Target: molybdopterin synthase sulfur carrier subunit (eukaryotic)

Target sequence: MDRVKVKLLFFAKSREIVGKKEADFEFASCTTSVSILEKLIEEYPELSVIAENVVLSLNEEYLELDNQELTLQAGDELAIIPPISGG

Starting minibinder sequence: ENIPDRFFDFLRRERPQSKDAALSLLRAFVREHAGEISESDARIQFYAAFSAFRQAKREQGGAVTKEEFAYMFRELEKIIEELRRLKREHQ

All structures and effects on binding were predicted by computer, and none was measured experimentally.

## Mutant 1: D5→L and Y47→E

Together, binder changes D5→L and Y47→E were predicted to destabilize the complex greatly. In helix 1, D5 had formed a salt bridge with target R15 and a hydrogen bond to the target's A12 backbone. In helix 3, Y47 had rested on target S57, E60, Y62 and I81. The mutant could not be placed reliably, and the two effects could not be separated.

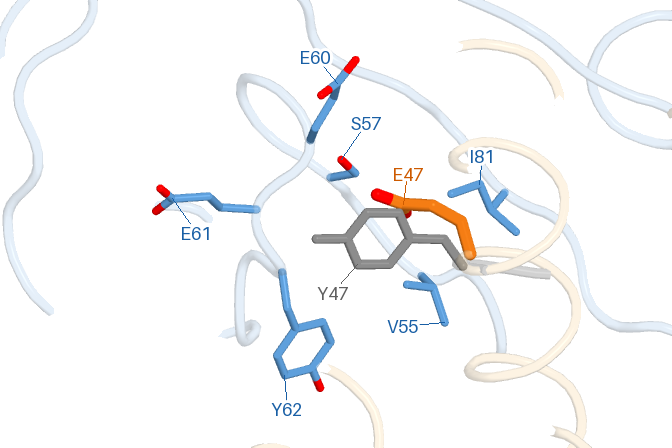
Y47→E is overlaid on the earlier pose near target S57, E60 and Y62, with the old side chain gray, the new one orange and target residues blue. Each close-up shows one of several predicted models, with close polar atoms joined by dashes; some don't hold up in repeat predictions, and the text doesn't count them.

## Mutant 2: D5→W

D5→W alone was strongly disfavored by the calculation. No dependable binding arrangement emerged. Tryptophan is bulky and cannot replace aspartate's charge pairing with target R15, which suggested that this polar contact helped anchor helix 1.

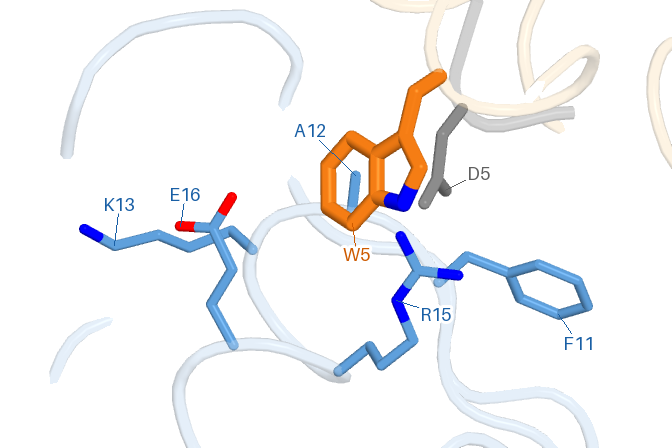
D5→W is overlaid on the earlier pose beside target F11, A12 and R15.

## Mutant 3: S24→N and Y47→L

The mutant carrying S24→N and Y47→L far outperformed the start in silico and became the best design so far. Position 24, in helix 2, made no consistent target contact before or after. L47 gave up tyrosine's hydrogen bonds to the backbone of target E60, E61 and Y62 but still lay against S57 and Y62. A compact nonpolar residue may suit this surface better, although neither change was tested alone.

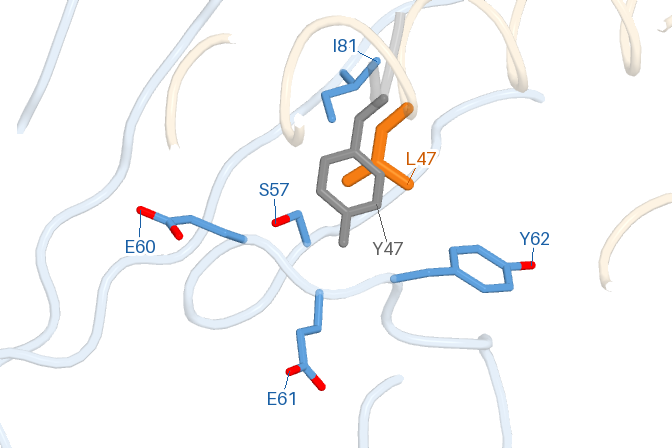
Y47→L is shown with target S57, E60, Y62 and I81.

## Mutant 4: D5→G

D5→G was predicted to be very harmful, and the binder's placement became uncertain. Glycine removed the carboxylate that had paired with target R15 and may also have loosened helix 1. Since both tiny and large replacements fared poorly, the missing polar contacts were the likelier common cause.

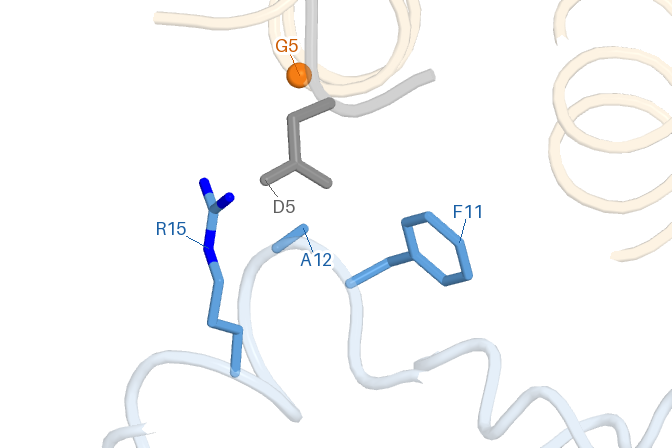
D5→G is shown near target F11, A12 and R15.

## Mutant 5: F8→N and S51→Q

The calculation heavily disfavored F8→N with S51→Q and gave no reliable complex. F8, in helix 1, had covered a nonpolar patch of target F11, A12, I81 and P82, while S51, in helix 3, had hydrogen-bonded to the P82 backbone. Asparagine would probably cover that patch poorly, and glutamine might be too long for serine's site.

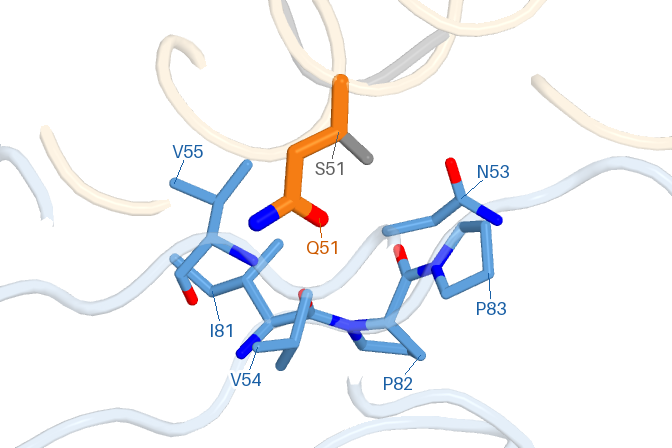
S51→Q is overlaid on the earlier pose near target V55, I81 and P82.

## Mutant 6: S51→M and R58→L

Combining S51→M and R58→L in helix 3 was predicted to destabilize the complex severely. M51 touched target V55, I81, P82 and P83 but lost serine's hydrogen bond. L58 made no lasting contact, whereas arginine had bonded to target N53 and the E52 backbone. The added nonpolar packing apparently could not make up for the lost polar contacts.

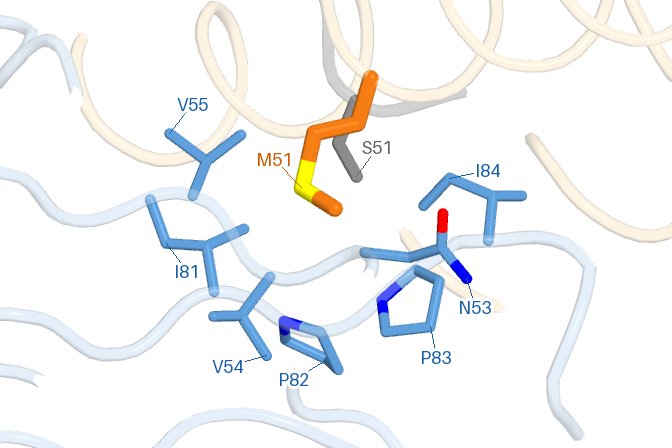
S51→M is shown among target V55, I81, P82 and P83.

## Mutant 7: F50→V

F50→V underperformed the best design so far in silico. The phenylalanine ring had extended from helix 3 to target V55 and Y62, and valine held neither contact, probably because it was too short. Binder R54 and R58 also each lost a hydrogen bond to the target backbone.

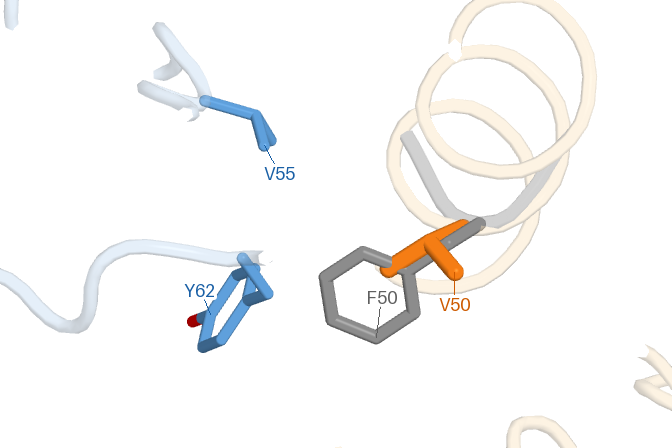
F50→V is shown with target V55 and Y62.

## Mutant 8: R12→E

R12→E was predicted to be helpful and was carried forward. At this helix 1 position, arginine had only grazed target A12 and I84, and glutamate was similarly peripheral to target I84 and S85. These faint contacts did not explain the benefit of reversing the charge.

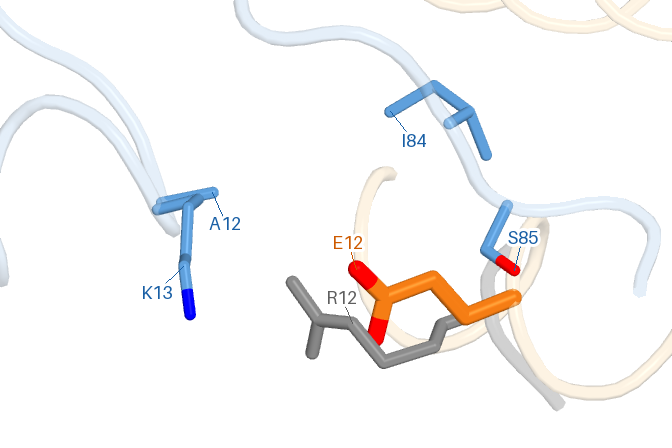
R12→E is shown near target A12, K13, I84 and S85.

## Mutant 9: A52→F

With A52→F, the binder underperformed by a wide margin in silico. This helix 3 position met target I84 before and after, but binder F8 lost its contact with I84, and binder F50 lost target V55. The large ring may have disturbed the close fit that alanine allowed.

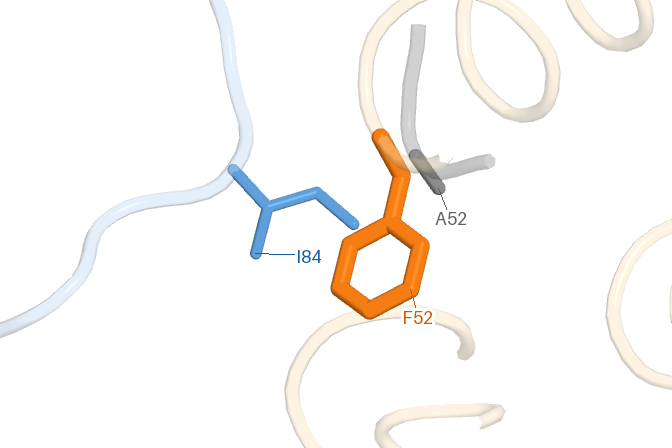
A52→F is shown beside target I84.

## Mutant 10: F50→I and Q55→V

The helix 3 pair F50→I and Q55→V was disfavored by the calculation. Binder V55 touched target P83, I84 and S85, where glutamine had met only I84. However, I50 lost the ring's contacts with target V55 and Y62. This resembled F50→V, though the contribution of Q55→V remained unresolved.

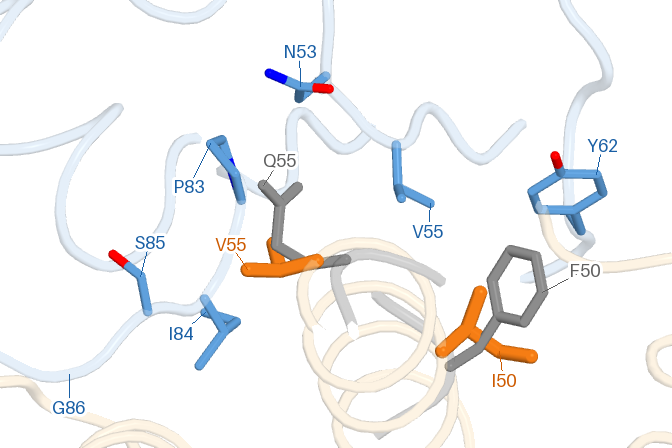
Q55→V and F50→I are shown with target V55, Y62, P83, I84 and S85.

## Mutant 11: L47→I and E59→N

L47→I with E59→N was predicted to be very harmful. I47 kept leucine's contacts with target Y62 and I81 and added E61, while N59 lost a marginal approach to target G86 and G87. Binder F50 separated from target V55, and binder S51 lost its bond to target P82. Isoleucine's branching near the backbone may have shifted helix 3, but E59→N could also have contributed.

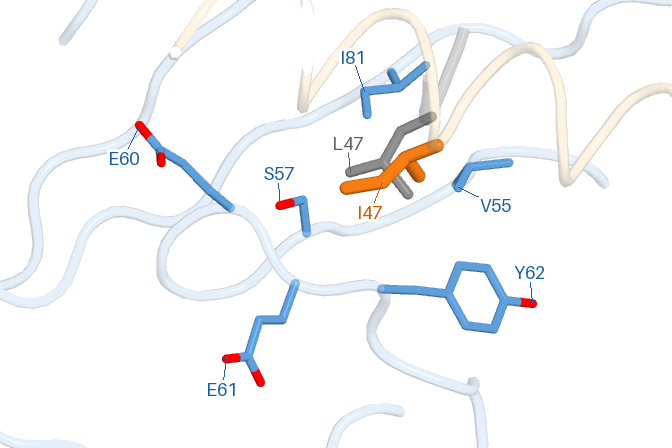
L47→I is shown with target E61, Y62 and I81.

## Mutant 12: S40→L and R43→V

A large destabilization was predicted for S40→L with R43→V. Both original helix 3 residues had engaged target E60, serine through a hydrogen bond and arginine through packing. Two nonpolar replacements would probably leave that carboxylate without a polar partner, although no trustworthy structure was available to check this.

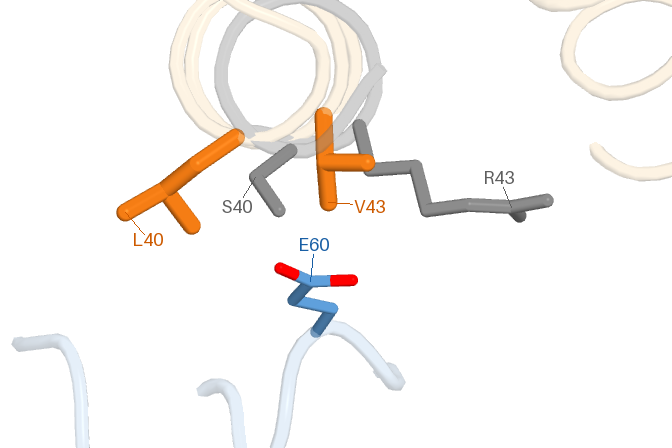
S40→L and R43→V are shown beside target E60.

## Mutant 13: N2→L and A52→L

The calculation strongly disfavored N2→L with A52→L. Position 2, in a loop, merely brushed target R15 before and F11 afterward. L52 stayed against target I84, but binder F50 lost target V55, as it had with A52→F. Crowding at position 52 was again plausible, though not isolated here.

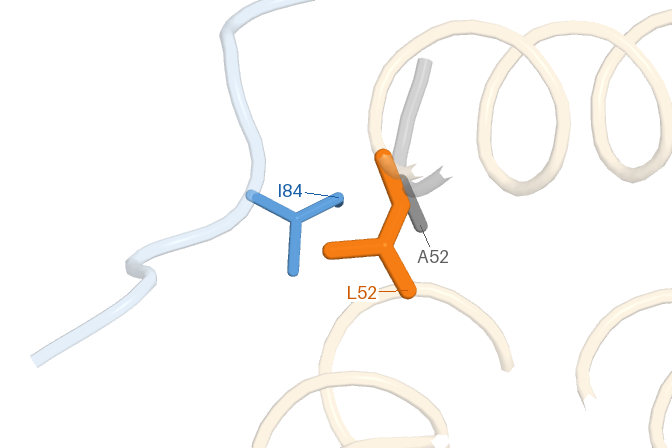
A52→L is shown next to target I84.

## Mutant 14: F50→Y

F50→Y was predicted to be harmless, but it offered no clear gain and was not kept. Tyrosine preserved the contacts with target V55 and Y62 that valine and isoleucine had lost, suggesting that the reach of an aromatic ring mattered here.

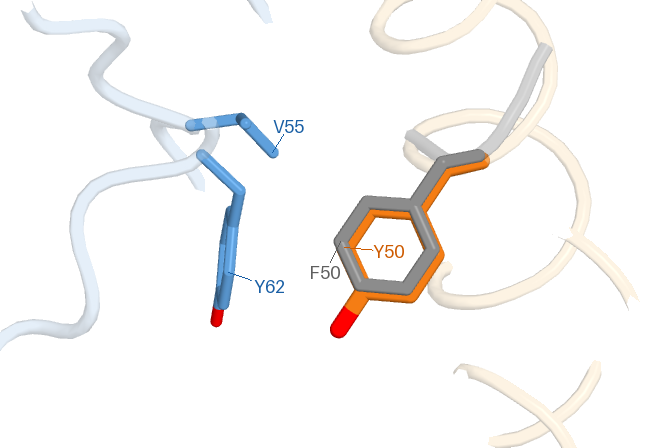
F50→Y is shown with target V55 and Y62.

## Mutant 15: D5→Y

D5→Y underperformed the best design so far in silico. Tyrosine lay against target F11 and R15 and hydrogen-bonded to the F10 backbone. These contacts apparently compensated only partly for aspartate's salt bridge with target R15 and its bond to A12.

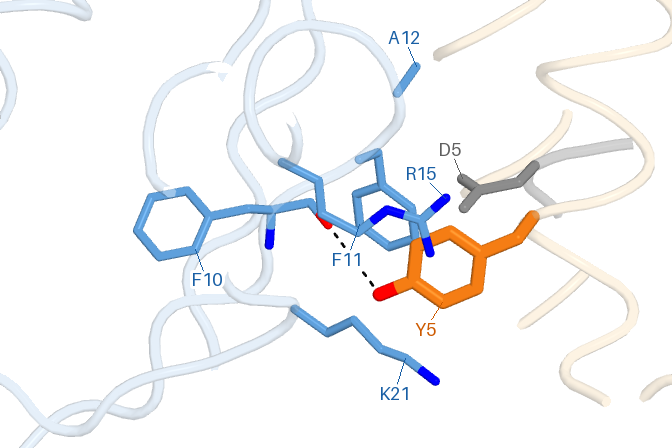
D5→Y is shown among target F10, F11, A12 and R15.

## Mutant 16: F69→L

F69→L left predicted stability essentially unchanged and was not carried forward. Leucine still reached target Y62 from helix 4, and binder F73 joined that contact. Position 69 therefore did not appear to need a ring.

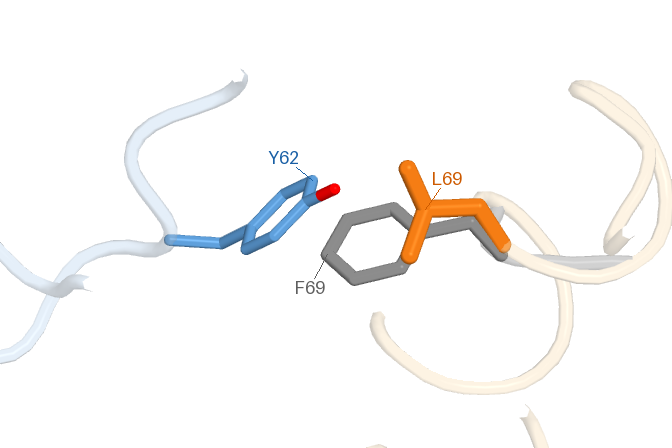
F69→L is shown beside target Y62.

## Mutant 17: S51→N

S51→N was predicted to stabilize the complex and was retained. Serine had hydrogen-bonded only to the target's P82 backbone, whereas asparagine bonded to the backbones of N53, I81 and P82 and rested against V55. Its amide, both donor and acceptor, seemed well sized to bridge these two target segments. Binder E12 also gained hydrogen bonds to target S85.

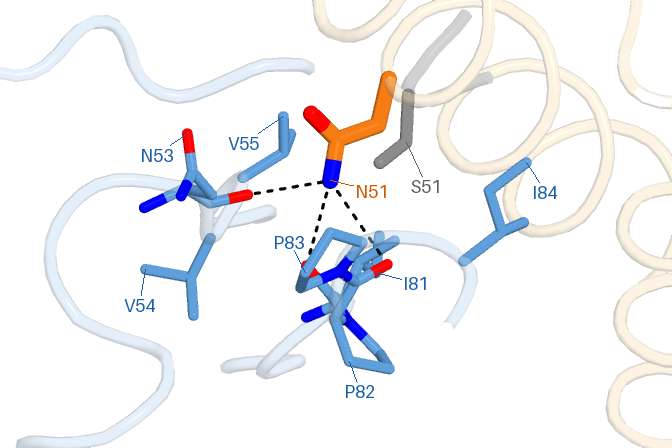
S51→N is shown among target N53, V55, I81 and P82.

## Final design and target preferences

Mutant 17 was the best overall. It carried R12→E, S24→N, Y47→L and S51→N and far outperformed the start in silico.

Final sequence: ENIPDRFFDFLERERPQSKDAALNLLRAFVREHAGEISESDARIQFLAAFNAFRQAKREQGGAVTKEEFAYMFRELEKIIEELRRLKREHQ

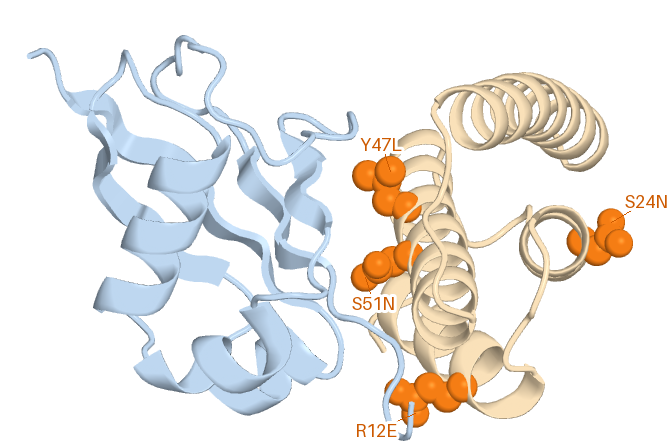
The final complex is shown with the target pale blue, the binder pale orange and side chains that differ from the start as orange spheres.

The predictions favored a nonpolar contact surface supported by well-placed polar groups. On binder helix 1, this meant aspartate at position 5 for target R15, phenylalanine at 8 for the patch around target F11 and I81, and glutamate over arginine at 12. On helix 3, it meant an aromatic ring at 50 for target V55 and Y62, asparagine at 51 for the target backbone, and a small residue at 52 against target I84. Binder position 69 accepted either phenylalanine or leucine.

The favored designs also had L47 against target Y62, S40 and R43 beside target E60, and R58 bonded to target E52 and N53. Support for these residues, as for F8, came only from paired changes. The calculations argued against removing the charge at binder position 5, shortening 50, enlarging 52, or trading the polar contacts of helix 3 for nonpolar side chains.